The target was the antitoxin SocA-like Panacea domain-containing protein from Bifidobacteriaceae.

Target sequence: MTTALELANLFIKAHGYDLILNNVRLNTLVYWAQVESFRIWQKPVFTDHVEAWLMGPVALEVFQAFKGYGKRRLVLPRGEIASDQLSLSLVADVMDKYGFLTTYDLVCFTQRPGSAWQLAYQQGAESQITEDLILASTDGVVQPKSQGSLAAAIEQVNRTWPNTFRILKNA

Starting binder sequence: MKKKKMSKEEKIRRKAYEMAEKMMDVELYGDDEEEEEVIKEIKSLSPEVKFFIFLIFLEFYLQSGNEDAYKVFILFLEFVLR

Backbone model:
């Protein structure tokens, strides 16, 4: 069994240079790894508690390890890095399902009506998001969609305007 | 021969993407000080970066109808056009 911080460090090692990971995005991806572990394996990947904070789900030790960065990009792991097969599989799965989303998209999805975050947050700020709440919420069954996201808009601009300044210059 | 043709445009696009995300993050959970800092940063951007920000928010609003996207898009236009 890994810790939430060891799993966070794996996200950073594997994807810190191909994604802009900030503390909010990192903690939210770690949360979804726990949800995916419940969905796929019917067991947690870590036993750390996850709390419902204003910006989203937070494992305290992950937040504390990186709070000195503020909102800046995280590229260096802080401590041990998860290396077990479950953690590796979950990071890959989470990145496939959630990794394309911007932080904004991910926060909106995670905090949507009927989410486990909302159910816990309504009980009081920093209340624990338990397995029972996750399974009782829509988090147990839904996945985010690319359509309508900020991430999709960015991708569409890339497809529609691949060489904009050269085209405009030559027009 | 010059460097890879896409490096300058890639930097412009990357800055525009980062700014678009930052603008939405500030709208979602930023305080007044963070908002002022983003406004100052927007005003200092090159016209090329601003153009891509415009395209991103136009596309985002048209695809989603998202009220926050609309709000941020209108505020962006006001700052760009001043």
């Amino acid at each position: 069994m890994t810790t939430a911080l060891e799993l966070a460090n794996l996200f950073i090692k594997a994807h810190g240079y191909d994604l802009i990971l900030n503390n909010v995005r990192l903690n939210t991806l770690v949360y979804w790894a726990q949800v995916e572990s419940f969905r796929i394996w019917q067991k947690p990947v870590f036993t750390d508690h996850v709390e419902a904070w204003l910006m989203g789900p937070v494992a305290l030790e992950v937040f504390q390890a990186f709070k000195g960065y503020g909102k800046r990009r995280l590229v260096l792991p802080r401590g041990e890095i998860a290396s077990d097969q479950l953690s590796l599989s979950l990071v890959a799965d989470v990145m496939d399902k959630y990794g394309f989303l911007t932080t904004y998209d991910l926060v909106c999805f995670t905090q949507r009506p009927g989410s486990a975050w909302q159910l816990a947050y309504q009980q009081g700020a920093e209340s624990q998001i338990t397995e029972d709440l996750i399974l009782a919420s829509t988090d147990g069954v839904v996945q985010p969609k690319s359509q309508g996201s900020l991430a999709a808009a960015i991708e569409q601009v890339n497809r529609t305007w691949p060489n904009t300044f050269r085209i405009l210059k030559n027009a | 021969m010059k460097k890879k043709k896409m490096s300058k445009e890639e930097k412009i696009r990357r800055k525009a993407y980062e700014m678009a995300e930052k603008m939405m993050d500030v709208e979602l959970y930023g305080d007044d000080e963070e908002e002022e800092e983003v406004i100052k940063e927007i005003k200092s951007l090159s016209p090329e970066v601003k153009f891509f920000i415009f395209l991103i928010f136009l596309e985002f609003y048209l695809q989603s109808g998202n009220e926050d996207a609309y709000k941020v898009f209108i505020l962006f236009l006001e700052f760009v056009l001043r």

All structures and effects on binding were computed, not measured.

## Mutant 1: S64Q

Binder Ser64, in helix 3, lay against target Gly148. With S64Q applied, predicted binding went down, so the starting design remained the template, the best design so far. Glutamine hydrogen-bonded to the Gly148 backbone, but binder Asn66 lost its bond to target Tyr104, and helix 1 lost contacts too. The longer side chain may have shifted the binder.

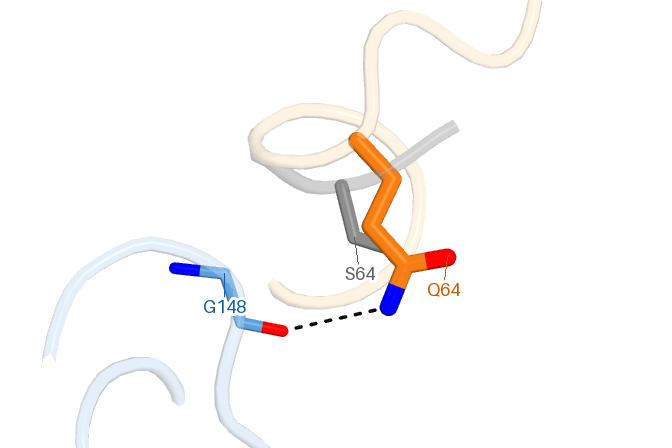
S64Q beside target Gly148, with the old side chain gray, the new one orange and target residues blue. In every panel, a dashed line is a polar contact in that particular model; the text counts only contacts that most of the models share.

## Mutant 2: I56D

Binder Ile56, in helix 3, packed against target Ile154 and Val157. In the presence of I56D, modelled binding appeared greatly diminished. No reliable complex emerged, probably because burying a carboxylate against these hydrocarbon side chains would cost it its water without supplying a polar partner.

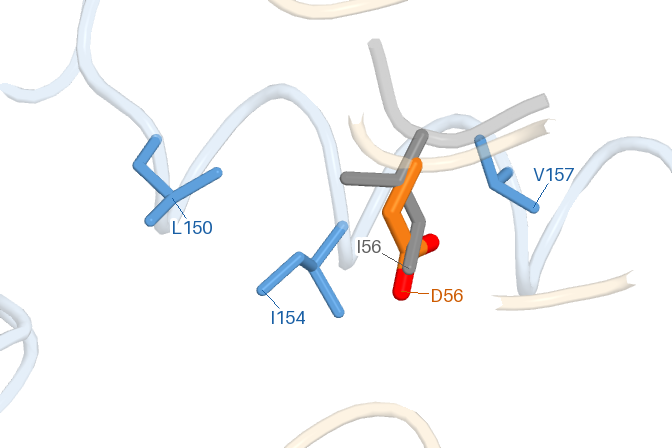
I56D with target Leu150, Ile154 and Val157.

## Mutant 3: L28I and F52W

Binder Leu28, in helix 1, touched target Tyr104 and Val107, while Phe52, in helix 3, touched target Val157, Thr164 and Phe165. Together the swaps were a predicted downgrade. Ile28 kept the same partners. Trp52 exchanged Phe165 for target Asn158 and Trp161, and binder Phe51 lost contact with Trp161. Crowding by the larger ring was plausible, but neither swap was tested alone.

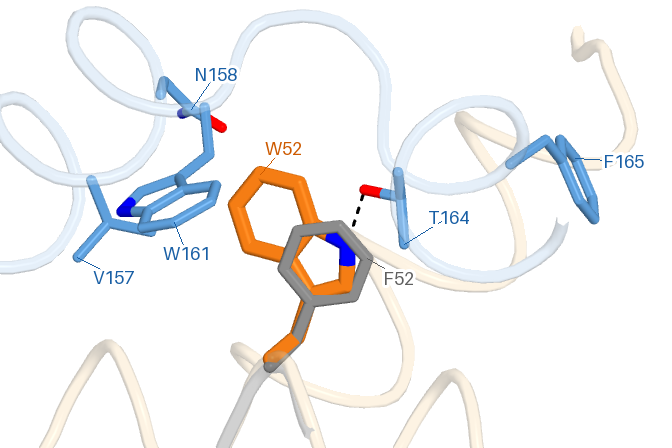
F52W with target Val157, Asn158, Trp161, Thr164 and Phe165.

## Mutant 4: L55I

Binder Leu55, in helix 3, rested on target Val157 and Trp161. With L55I, computed engagement was comparable to the template's. Isoleucine reached both residues, suggesting that this hydrophobic site tolerated either branching pattern.

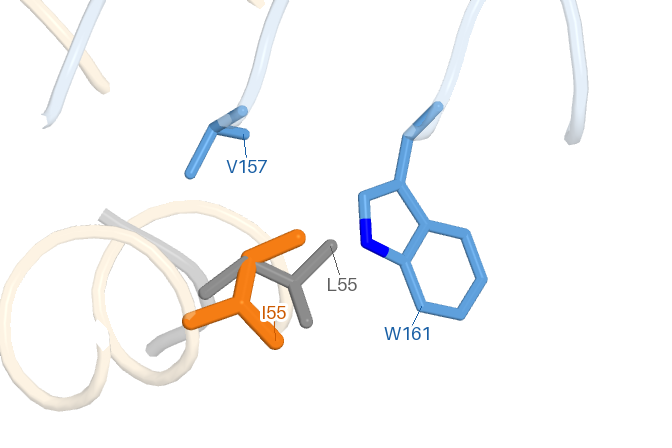
L55I with target Val157 and Trp161.

## Mutant 5: Y29F

Binder Tyr29, in helix 1, contacted target Val24. Carrying Y29F, the binder improved in predicted binding and became the template. Phe29 packed against target Met55, and its backbone hydrogen-bonded to target Lys71. Removing the hydroxyl probably let the ring settle more comfortably among nonpolar groups.

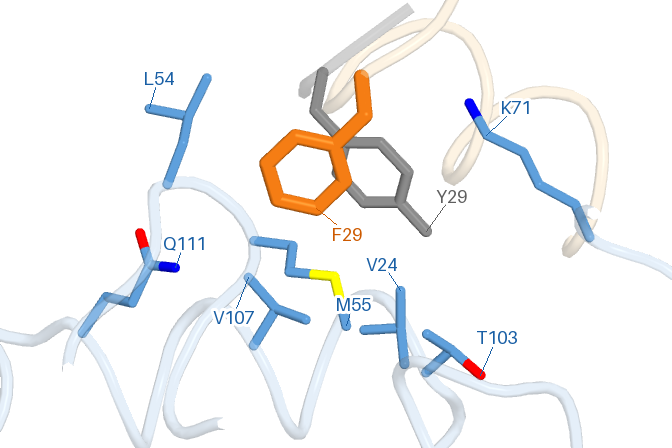
Y29F with nearby target residues, including Val24, Met55, Lys71 and Val107.

## Mutant 6: K8E

Binder Lys8, in helix 1, had no consistent partner on the target. When K8E was made, predicted recognition continued essentially unaltered. Glutamate found no partner either, which probably explained why reversing the charge mattered so little.

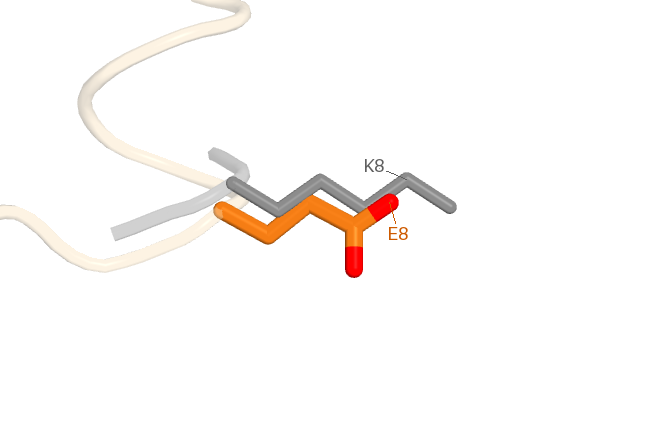
K8E, with no target residue close enough to be drawn.

## Mutant 7: A20Q and E21K

In binder helix 1, Ala20 grazed target Leu150 and Glu21 lay against target Thr102. With both swaps applied, predicted binding fell sharply. Gln20 pressed on Leu150, and Lys21 reached target Ile154 as well as Thr102, so added contact was no guarantee of a better fit. A bulky polar group beside Leu150 or the charge reversal could have been responsible.

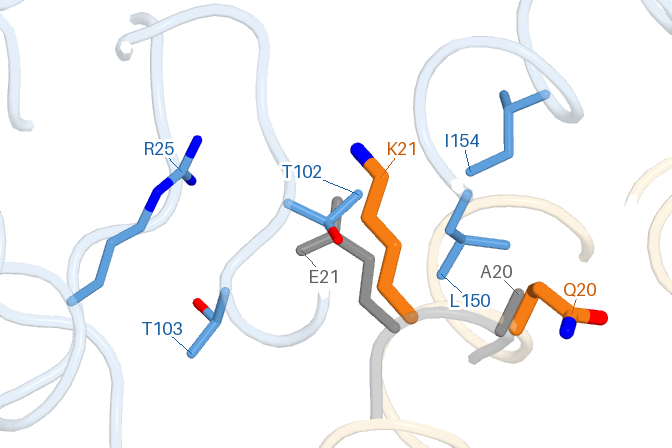
A20Q and E21K with target Arg25, Thr102, Thr103, Leu150 and Ile154.

## Mutant 8: E18K and F60Y

Binder Glu18, in helix 1, had no stable target contact, whereas Phe60, in helix 3, nestled among target Tyr104, Ser149, Leu150 and Ala153. In the presence of both swaps, modelled binding appeared diminished. Lys18 touched target Ile20 and Tyr60 retained the same neighbors, but hydrogen bonds from binder Phe29 to target Lys71 and binder Asp68 to target Tyr104 disappeared. The added hydroxyl may have disturbed a snug site, although its effect was not separated from that of E18K.

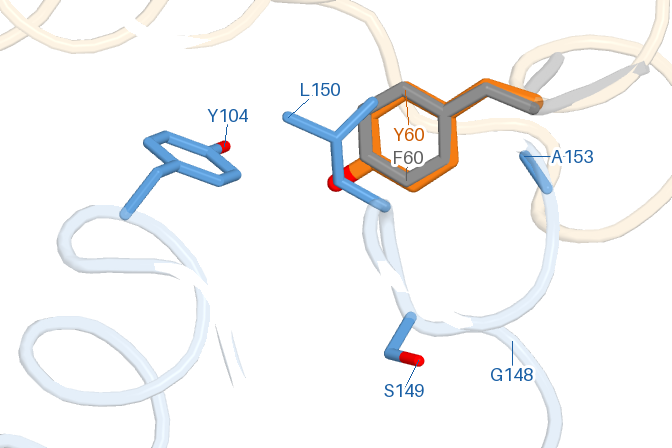
F60Y with target Tyr104, Gly148, Ser149, Leu150 and Ala153.

## Mutant 9: Q63H

Binder Gln63, in helix 3, only brushed target Gln156. Q63H proved a neutral swap in the predictions. Histidine skimmed target Gly148 instead, and binder Phe29 lost its backbone bond to target Lys71. Position 63 seemed too peripheral to contribute much.

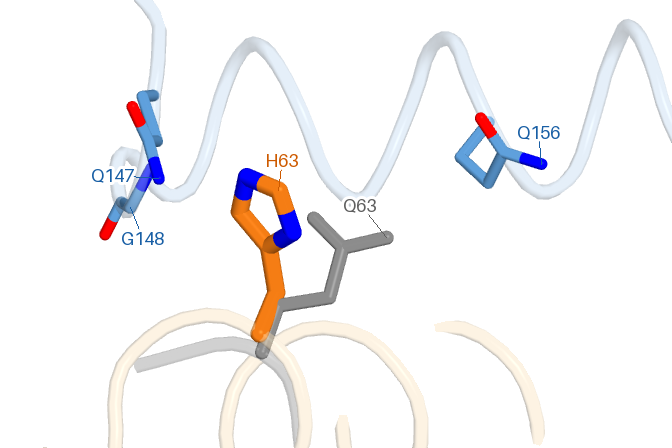
Q63H with target Gln147, Gly148 and Gln156.

## Mutant 10: S64D

Binder Ser64 still sat against target Gly148. S64D reduced computed engagement relative to the template. Aspartate made no lasting target contact, although binder Gln63 now packed against Gly148 and hydrogen-bonded to its backbone. Taken with S64Q, this suggested that a small, uncharged side chain best suited the approach to this target loop.

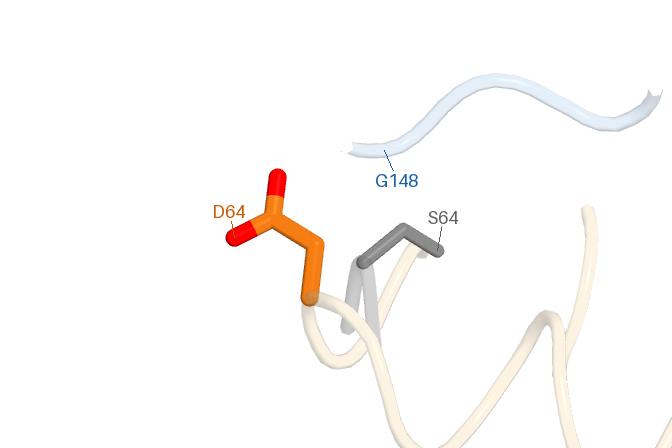
S64D beside target Gly148.

## Mutant 11: R13F

Binder Arg13, in helix 1, hydrogen-bonded to target Asn158 and the backbone of target Trp161 and Pro162. Carrying R13F, the binder was about unchanged in predicted binding, and the template was retained. Phe13 packed against target Ile154, Val157, Asn158 and Trp161, while binder Glu9, Glu48 and Phe51 each lost a contact. The new hydrophobic packing apparently just offset the losses.

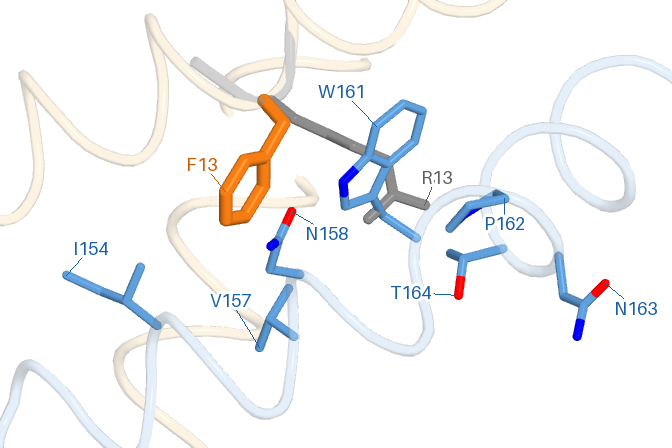
R13F with nearby target residues, including Ile154, Val157, Asn158 and Trp161.

## Mutant 12: E9K and F52L

Binder Glu9, in helix 1, touched target Asn163 and Phe165 and hydrogen-bonded to the target's Thr164 backbone. Binder Phe52 contacted target Val157 and Phe165. When both swaps were made, predicted recognition stayed much the same. Lys9 only grazed target Pro162 and Asn163, and Leu52 rested on Thr164. Neither original side chain seemed essential, unless the swaps compensated for each other.

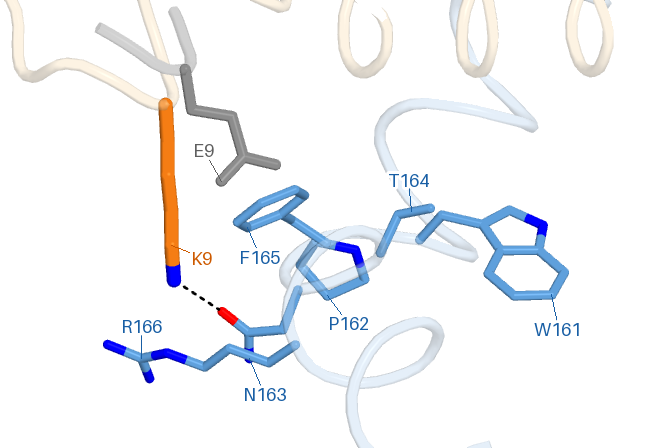
E9K with target residues Trp161 through Arg166.

## Mutant 13: Y17K

Binder Tyr17, in helix 1, packed against target Ile154. With Y17K applied, predicted binding went up, and this mutant became the template. Lysine also packed against Ile154, so the contacts did not explain the gain. Its flexible hydrocarbon stem may have covered the isoleucine while leaving the charged tip in water.

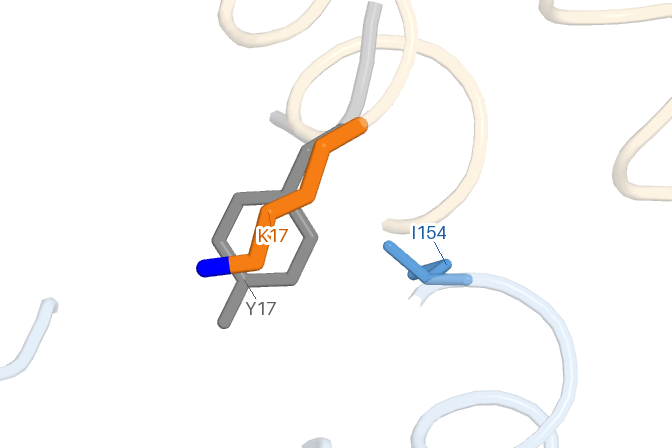
Y17K beside target Ile154.

## Mutant 14: K8E

Binder Lys8 also lacked a regular target partner in the new template. In the presence of K8E, modelled binding appeared unaffected. Glutamate again formed no lasting contact, consistent with a position at the margin of the interface.

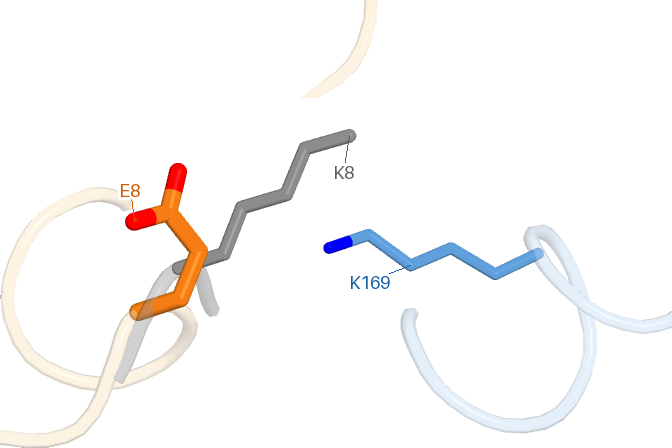
K8E with target Lys169.

## Mutant 15: K8E and E59A

Binder Lys8 remained unpaired, while Glu59, in helix 3, lay across target Ala153, Gln156 and Val157. The two swaps amounted to a predicted downgrade. Glu8 had no steady contact, and Ala59 reached only Ala153. Because K8E alone had been neutral on this template, E59A was the likely cause: a methyl group could not cover as much of the target helix as glutamate had.

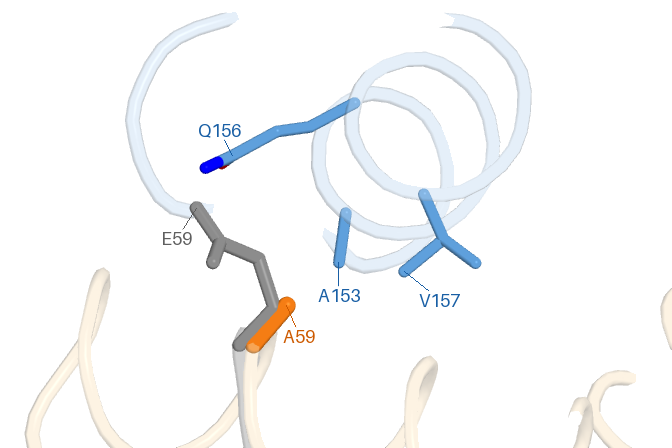
E59A with target Ala153, Gln156 and Val157.

## Mutant 16: R13F and F52A

Binder Arg13 hydrogen-bonded to target Asn158 and the backbone of target Trp161, while binder Phe52 touched target Val157 and Thr164. The pair improved computed engagement, and both swaps entered the template. Phe13 packed against target Ile154, Val157, Asn158 and Trp161. Ala52 touched Trp161, which also gained contacts with binder Glu9 and Ile12 while losing binder Phe51.

R13F alone had been neutral on an earlier template, so shrinking residue 52 may have made room for Phe13 and target Trp161 to pack better. F52A was never tested alone, however, and cooperation remained an inference.

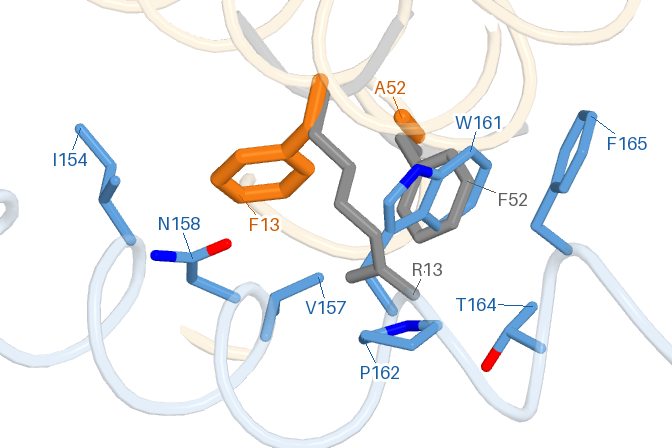
R13F and F52A with nearby target residues, including Ile154, Val157, Asn158, Trp161 and Phe165.

## Mutant 17: Q63E

Binder Gln63 lightly touched target Gly148, Ser149, Ala152, Ala153 and Gln156. Carrying Q63E, the binder was essentially unchanged in predicted binding, and the template stood. Glutamate merely brushed Gly148. As with histidine, loose contact probably made the side chain's identity unimportant.

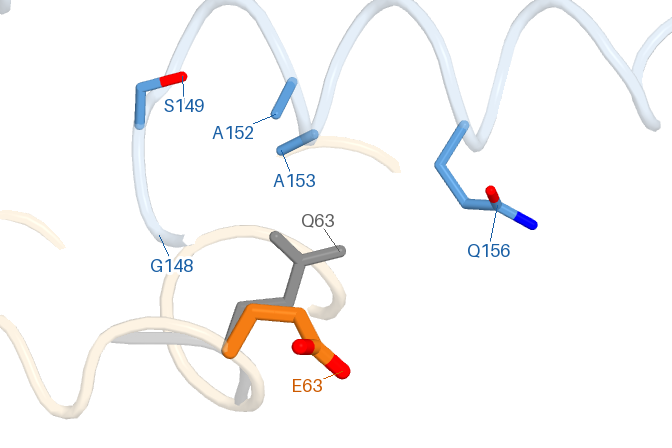
Q63E with target Gly148, Ser149, Ala152, Ala153 and Gln156.

## The resulting design

The best design was mutant 16, carrying R13F, Y17K, Y29F and F52A. Its interface was modelled with confidence, and its predicted binding was far better than the starting design's.

Final binder sequence: MKKKKMSKEEKIFRKAKEMAEKMMDVELFGDDEEEEEVIKEIKSLSPEVKFAIFLIFLEFYLQSGNEDAYKVFILFLEFVLR

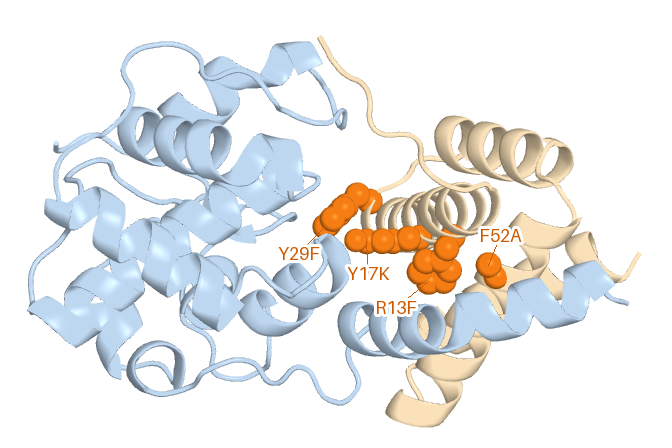
The final complex, with the target pale blue, the binder pale orange and side chains that differ from the start shown as orange spheres.

## What the target wanted

The predictions favored hydrophobic cover for target Ile154, Val157 and Trp161, supplied by binder Phe13, Leu55 and Ile56. Position 55 also accepted isoleucine, and the ring at 13 helped when paired with alanine at 52. Nearby, lysine was preferred to tyrosine at 17, and position 59 appeared to need the reach of glutamate.

Binder Met24, Leu28 and Phe60 covered the patch around target Tyr104, with hydrogen bonds to that tyrosine from binder Asn66 and Asp68. Phenylalanine was favored over tyrosine at 29, beside target Val24, Met55 and Val107. Binder Glu34, never varied, formed a salt bridge with target Lys71. Binder positions 8 and 63 tolerated the swaps tried.

The predictions argued most strongly against aspartate at 56 and the pairing of A20Q with E21K. They also disfavored replacing the small Ser64 with glutamine or aspartate, and the pairs L28I with F52W and E18K with F60Y.